# Fitting a minibinder to a SOUL heme-binding protein

The surface this binder covers is one face of a helix, together with neighboring loops and strand residues, on a SOUL heme-binding protein from an Actinomycetes bacterium. The binder has 68 residues and three helices. All structures and outcomes here are computed rather than measured, so the predictions may be mistaken.

Target sequence: MTERQPYTVVEKCIGYEIRDYPESRLAQVDLRASFSSAGNMAFGPLIRYISGGNASSQRIAMTAPVLQEAFPQDTYRVSFVMPAEMTEESMPRPIDTRVTMVTVPARRVAALGFRGGWSESRFRQQASALRSALARDNRTWSGEPTYARFDPPWKPGFLKYSEVLVDLTPQDA

Starting binder: DMTDEEKARVRERVLRRALRRLKREGMSEEEIIFLYENFLWKVGYSGLFDFTEDELFDRFMAFVEELR

This is the structural model for those sequences.
Amino acid sequence: MTERQPYTVVEKCIGYEIRDYPESRLAQVDLRASFSSAGNMAFGPLIRYISGGNASSQRIAMTAPVLQEAFPQDTYRVSFVMPAEMTEESMPRPIDTRVTMVTVPARRVAALGFRGGWSESRFRQQASALRSALARDNRTWSGEPTYARFDPPWKPGFLKYSEVLVDLTPQDA
Amino acid sequence: DMTDEEKARVRERVLRRALRRLKREGMSEEEIIFLYENFLWKVGYSGLFDFTEDELFDRFMAFVEELR
Repeated sequence: MTERQPYTVVEKCIGYEIRDYPESRLAQVDLRASFSSAGNMAFGPLIRYISGGNASSQRIAMTAPVLQEAFPQDTYRVSFVMPAEMTEESMPRPIDTRVTMVTVPARRVAALGFRGGWSESRFRQQASALRSALARDNRTWSGEPTYARFDPPWKPGFLKYSEVLVDLTPQDA
Repeated sequence: DMTDEEKARVRERVLRRALRRLKREGMSEEEIIFLYENFLWKVGYSGLFDFTEDELFDRFMAFVEELR
């Protein structure tokens, strides 16, 4: 069973929920690629990192979700969430310089869950739906949406569960 | 195009081959399964789903060698 990133549900809303995510650590890669080649180039280094391709030869369990942010000019960021029990001190150093480790502070997030195969158009449609629901409720957010994939790629598409996440601004606190 | 069930059977056969091969080389079953599942995440994220059994096996063996 794959560990899921922990959070506390703050409020259930129509079409989304508000969550508090505690501080977490990510291993991530930023790169420029076409959509079709991006997975190969982004995920190779991260998969090798958790498979023992790090300074300590340490195996790190895969968690859910895998996080992806898309930026203009075919630039994107892919992040693996480190198991919750790992600390900054216990994380092995990456060997591949493309892999960076970051500590993400506690944050409040609006989340919209959906099912369906992974397509850029489907994720963007759900991001638009989340933003519309937030606007309906007079909530403000910052930054680009993050796409969260919870299932392995070989799971049938209609069974795949994914989320769109946006960070809420402190005004909603 | 292969169905999801046919792909699953190919993945199962490749795992059985990898277990036979890599256990002889001294790897534990737990280690092999861990690496194989990670390898499948990599391959699946690349969108490369229609491998023959031999292609998938060769790619997994290469993945294991890259970590040595």

The binder's second helix supplies most of the interface, with its Trp41 lying against the target's Met62 and the loop from Asp151 to Trp154. Each candidate adds edits to the incumbent, the best design so far, and is compared with it.

## 1. What does E31W+L35T do in the second helix?

Result: Predicted affinity decreases, and the starting design remains the incumbent.

The binder's Glu31 only grazes the target's Arg59, whereas tryptophan rests against it. Thr35, shorter and more polar than leucine, loses the contact with the target's Ser51. The new aromatic contact may not repay that loss and the removal of an acid near arginine.

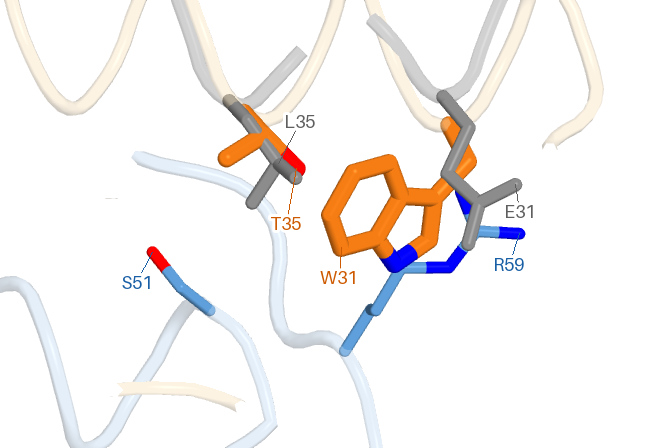
E31W+L35T beside the target's Ser51 and Arg59, with old side chains gray, new ones orange and target residues blue. Throughout, dashed lines are the polar contacts of just the one model drawn; only those that persist from model to model count as bonds in the text.

## 2. How does K42E+F49L fare, in the second helix and the following loop?

Result: Predicted affinity is higher, so both edits carry forward in a new incumbent.

The binder's Lys42 lies against the target's Gly44 and Ile47. Glutamate keeps the Gly44 contact and forms a salt bridge with the target's Arg48, which the binder's Phe63 and Glu66 now also touch, while its Leu67 leaves the target's Ser51. Leu49 meets the target's Trp154, where phenylalanine met Pro153. Placing an acid beside arginine plausibly helps, though neither edit is tested alone.

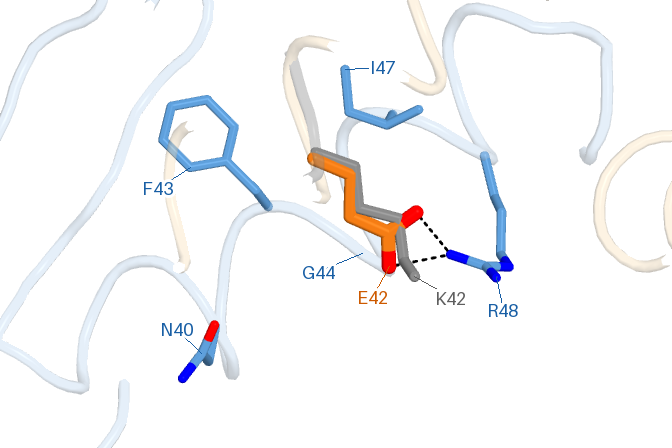
K42E with the target's Gly44, Ile47 and Arg48.

## 3. What follows from F34M+S46F, both in the second helix?

Result: By the model, this candidate is less likely to bind.

The binder's Phe34 spans the target's Ser51, Arg59 and Ile60, but methionine retains only Arg59. Phe46 touches the target's Asn40, as serine does. The binder's Leu35 and Leu67 pick up contacts, yet a flexible chain probably covers this patch less well than a broad ring.

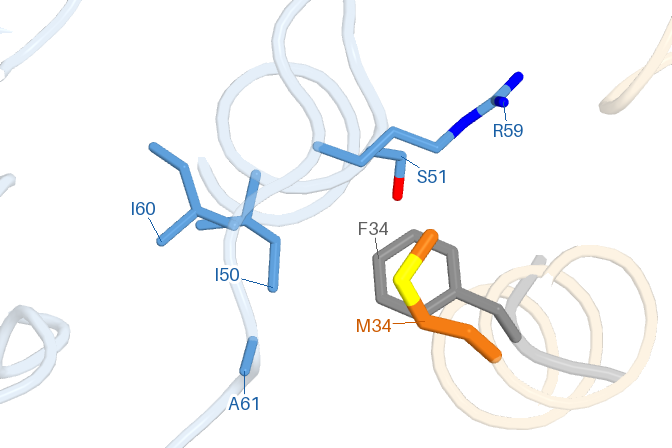
F34M with the target's Ser51, Arg59 and Ile60.

## 4. What about D4E+S46A, in the first and second helices?

Result: Predicted affinity is about the same, and the incumbent stays.

The binder's Asp4 has no lasting target contact, and the longer glutamate just brushes the target's Trp154. Ala46 loses serine's hydroxyl and only skims the target's Asn40, which suggests that close contact there is dispensable.

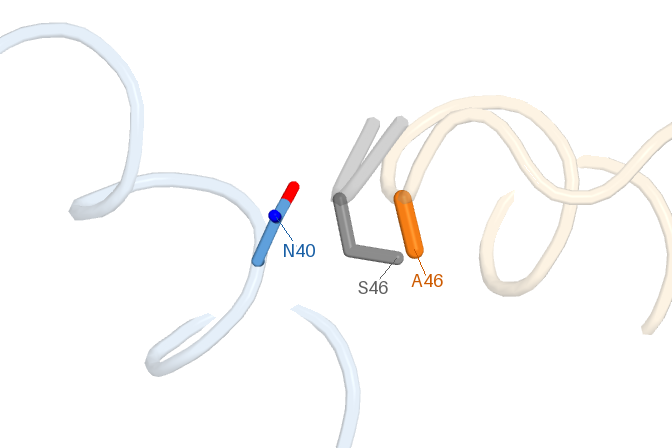
S46A beside the target's Asn40.

## 5. Where does F39M+S46V, in the second helix, leave the prediction?

Result: The predicted effect is essentially neutral, so neither edit is kept.

Neither phenylalanine nor methionine at binder position 39 holds a contact with the target. Val46 rests against the target's Asn40 much as serine does. A small nonpolar side chain again appears acceptable there.

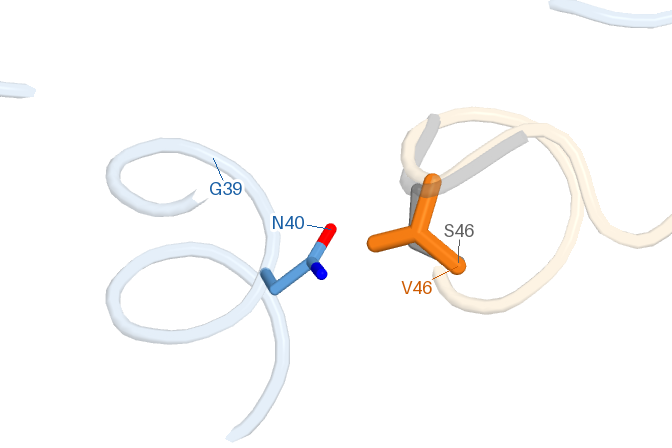
S46V near the target's Gly39 and Asn40.

## 6. What happens with N38G+F39V, midway along the second helix?

Result: Predicted affinity is lower than the incumbent's.

The binder's Asn38 lies against the target's Ile47 and hydrogen-bonds to its Ser51. Glycine gives up the bond and scarcely reaches Ile47, and the binder's Trp41 loses the target's Phe43. Position 39 still makes no steady contact. The missing hydrogen bond is a plausible cause, though glycine and valine can also destabilize a helix.

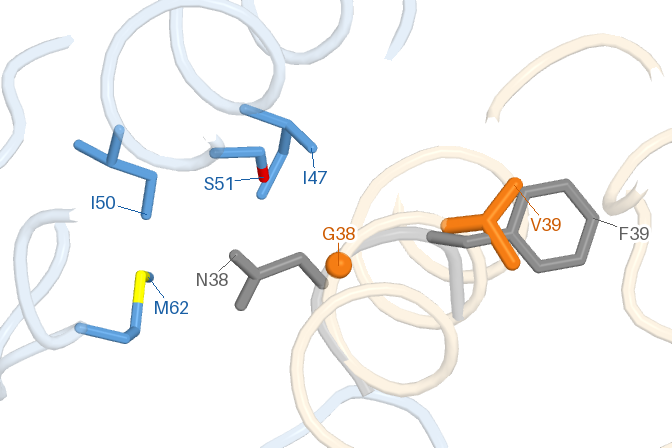
N38G+F39V with the target's Ile47, Ile50, Ser51 and Met62.

## 7. How does S46N+F63N play out across the second and third helices?

Result: The predicted effect is strongly negative.

The binder's Phe63 covers the target's Ile47 and Arg48, and the small, polar asparagine holds neither. Asn46 only grazes the target's Asn40. The binder's Glu66 also slips from Arg48, and its Tyr45 from the target's Gly39. Since position 46 has tolerated small replacements, losing the ring at 63 is the likelier cause.

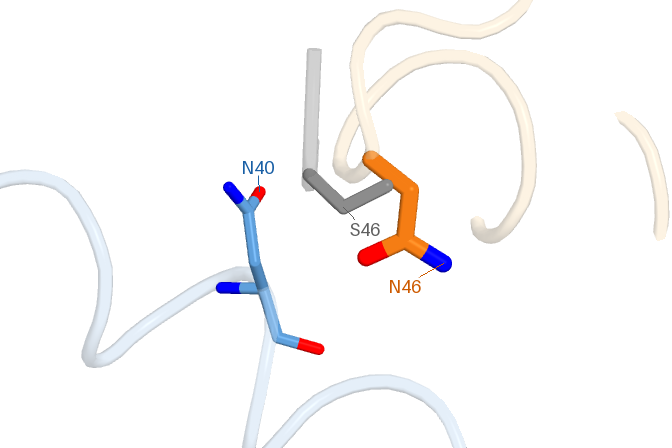
S46N beside the target's Asn40.

## 8. What comes of E31M+E66L, replacing acids in the second and third helices?

Result: Predicted affinity decreases sharply.

In the incumbent, the binder's Glu31 forms a salt bridge with the target's Arg59, and its Glu66 forms one with the target's Arg48. Methionine still touches Arg59 and leucine just reaches Arg48, but neither can pair with a charge. The binder's Phe63 loses Arg48 too. The lost charge pairing probably matters, though the two sites may not contribute equally.

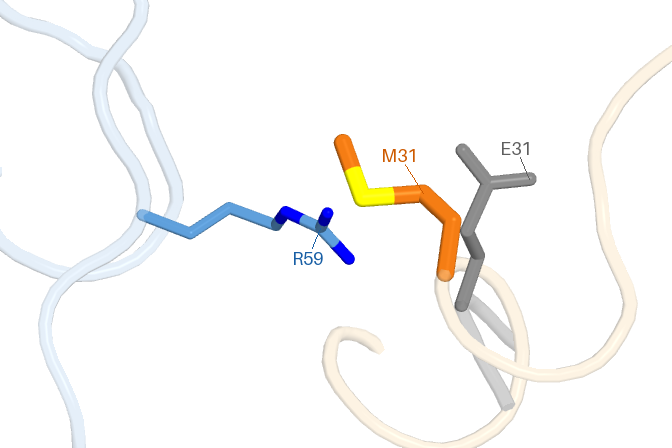
E31M beside the target's Arg59.

## 9. How does E42Q+E66R, in the same two helices, compare?

Result: This candidate is less likely to bind, by the model.

Both of the binder's salt bridges to the target's Arg48 disappear. Neutral Gln42 keeps contact with the target's Gly44, while Arg66 touches Arg48 and brings a like charge close to it. The binder's Phe63 loses Arg48, and its Leu67 regains the target's Ser51. Arg48 seems to prefer acidic neighbors.

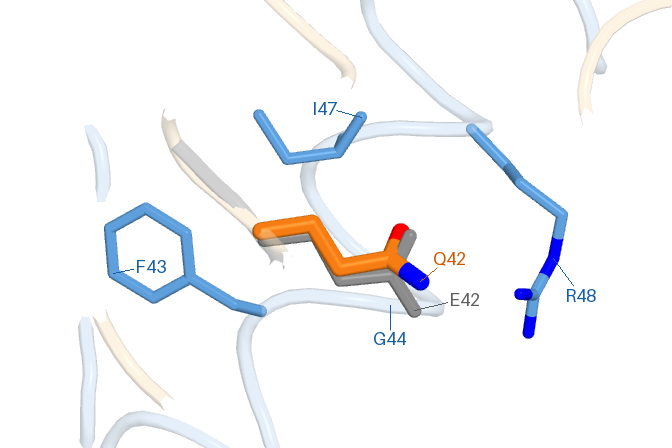
E42Q with the target's Gly44, Ile47 and Arg48.

## 10. What does L40D+Y45L bring to the second helix?

Result: The predicted effect is negative.

The binder's Leu40 rests on the target's Trp154, which aspartate hardly reaches. The binder's Tyr45 meets the target's Gly39, Phe43, Trp118 and Arg149. Leucine keeps Phe43 and Trp118, adds Pro153 and makes a backbone hydrogen bond to the target's Asn40, but loses Gly39 and Arg149. The binder's Asn38 and Trp41 also shed contacts. Both a charge beside tryptophan and the missing ring could be costly.

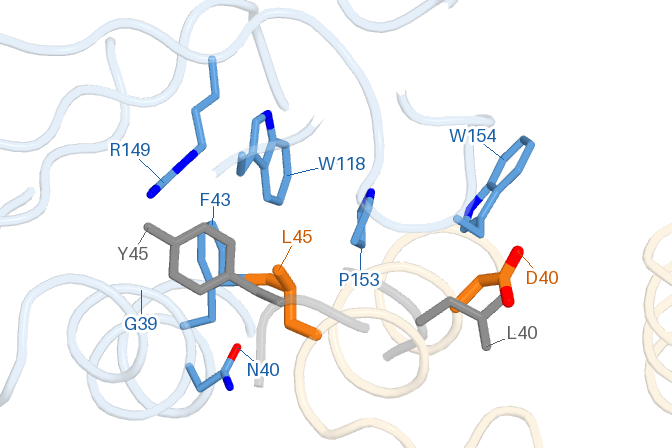
L40D+Y45L with the target's Phe43, Trp118, Arg149 and Trp154.

## 11. And L40V+Y45W, at those same positions?

Result: Predicted affinity is roughly unchanged, and the incumbent stays.

The binder's Val40 preserves nonpolar contact with the target's Trp154. Trp45 keeps tyrosine's partners, adds the target's Val66 and Pro153, and hydrogen-bonds to the backbone of its Gly39. Keeping the nonpolar and aromatic character seems sufficient here, and the extra contacts bring no evident net gain.

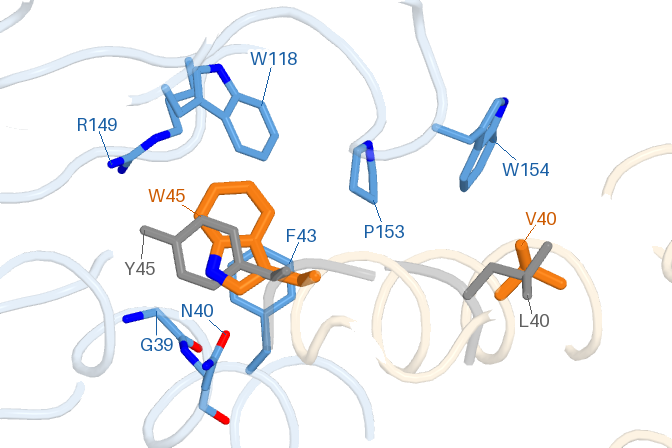
L40V+Y45W with the target's Gly39, Phe43, Trp118, Arg149 and Trp154.

## 12. What is the effect of G44L+L67Q, in the second and third helices?

Result: By the model, this candidate is far less likely to bind.

The binder's Gly44 just grazes the target's Pro153, while leucine presses against both Pro153 and Trp154. The binder's Leu67 lies along the target's Arg48, but glutamine only skims Arg48 and Ser51 through Gly53. The binder's Glu66 loses its hold on Arg48 as well. Weaker packing there may be responsible, as may crowding by the new leucine.

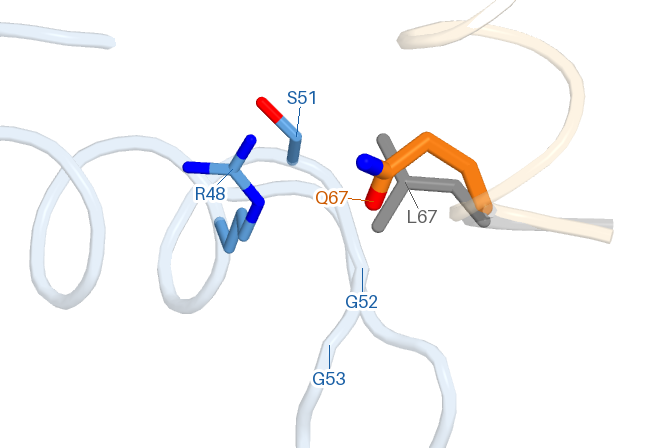
L67Q with the target's Arg48, Ser51, Gly52 and Gly53.

## 13. How does the second helix take E31K+Y45F?

Result: The predicted effect is negligible, and the edits are set aside.

The binder's Lys31 still touches the target's Arg59, without the salt bridge. Phe45 loses the target's Gly39 but keeps its Phe43, Trp118 and Arg149. Tyrosine's hydroxyl and the Glu31 bridge both look dispensable, which points toward Glu66 as the larger loss in candidate 8.

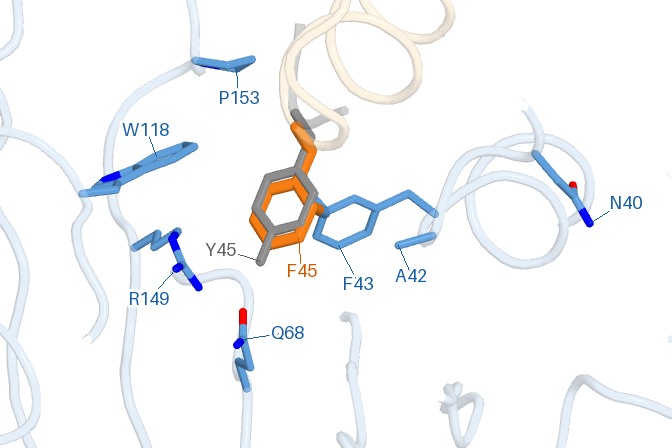
Y45F with the target's Phe43, Trp118 and Arg149.

## 14. What does N38L+L67Q do across the second and third helices?

Result: Predicted affinity is much lower.

The binder can no longer be placed reliably on the target, so the new contacts are unknown. Leucine cannot make the hydrogen bond from the binder's Asn38 to the target's Ser51, and glutamine replaces the nonpolar Leu67 beside the target's Arg48. Both candidates with L67Q fare poorly, which casts suspicion on it without isolating it.

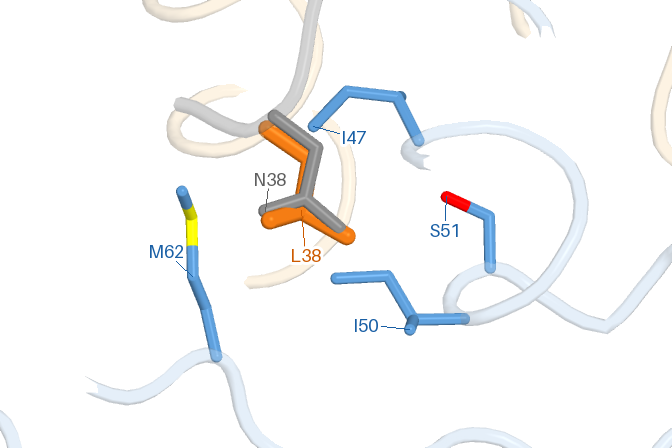
N38L with the target's Ile47, Ile50, Ser51 and Met62.

## 15. What about L35I+E37D, two conservative edits in the second helix?

Result: Predicted affinity decreases.

Ile35 loses leucine's contact with the target's Ser51, and the shorter Asp37 loses glutamate's faint touch on the target's Trp154. The binder's Phe34 also leaves Ser51 and its Glu66 leaves the target's Arg48, although its Leu67 gains Ser51. Like threonine, isoleucine branches close to the backbone, a shape that may suit position 35 poorly.

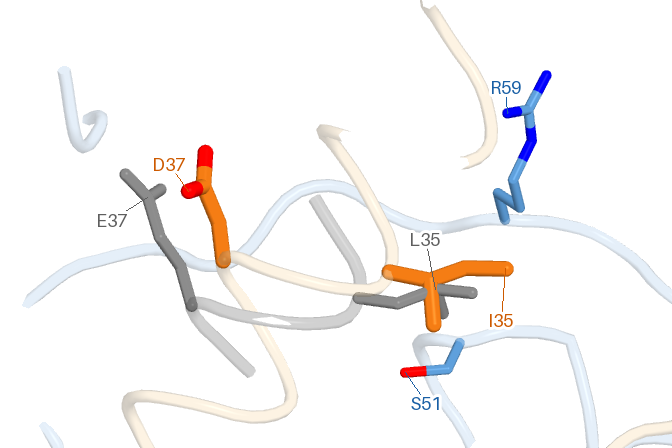
L35I+E37D with the target's Ser51 and Arg59.

## 16. How does S46A+F51L fare, in the second helix and the following loop?

Result: Predicted affinity increases, and this candidate becomes the incumbent.

The binder's Ala46 makes lighter contact with the target's Asn40 than serine does, and neither phenylalanine nor leucine at binder position 51 holds a target contact. The contacts do not explain the gain. S46A was part of a neutral pair earlier, so F51L or the combination may act through the binder's own fold.

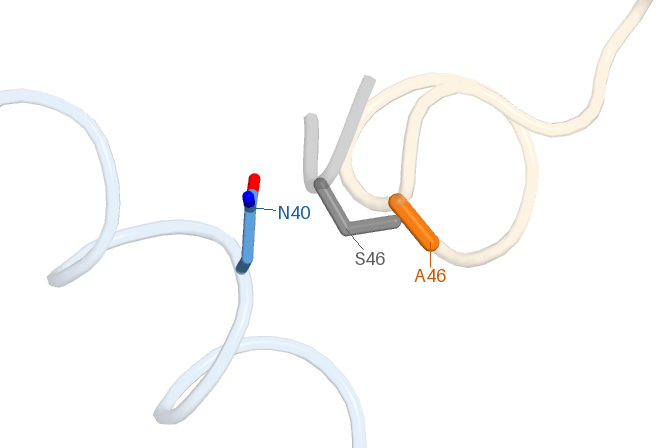
S46A beside the target's Asn40.

## What does this target want from a binder?

The best design is candidate 16, carrying K42E+S46A+F49L+F51L. Its predicted affinity is much higher than the starting design's, and its interface is modelled with confidence.

Final binder: DMTDEEKARVRERVLRRALRRLKREGMSEEEIIFLYENFLWEVGYAGLLDLTEDELFDRFMAFVEELR

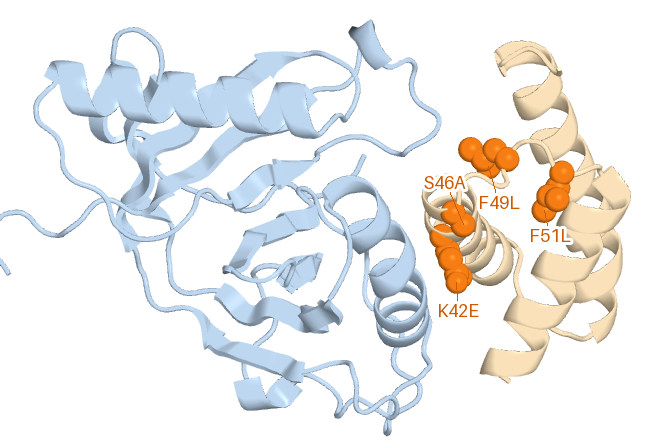
The final complex, with the target pale blue, the binder pale orange and side chains that differ from the start as orange spheres.

The predictions favor surrounding the target's Arg48 with acids at binder positions 42 and 66 and nonpolar side chains at 63 and 67, with Phe63 also covering the target's Ile47. Around the target's Ser51, they favor the binder's Phe34, Leu35 and hydrogen-bonding Asn38.

Near the target's Phe43 and Trp118, they favor an aromatic ring at binder position 45, whether tyrosine, phenylalanine or tryptophan. Nonpolar residues at binder positions 40 and 49 suit the target's Trp154. The binder's Trp41 makes broad contact with the same loop, though it is never varied. A small side chain suffices at binder position 46.

The predictions argue against removing the acids beside Arg48, putting polar or charged residues at binder positions 40, 63 or 67, and replacing Phe34, Leu35 or Asn38. Because every candidate pairs two edits, these preferences remain inferences.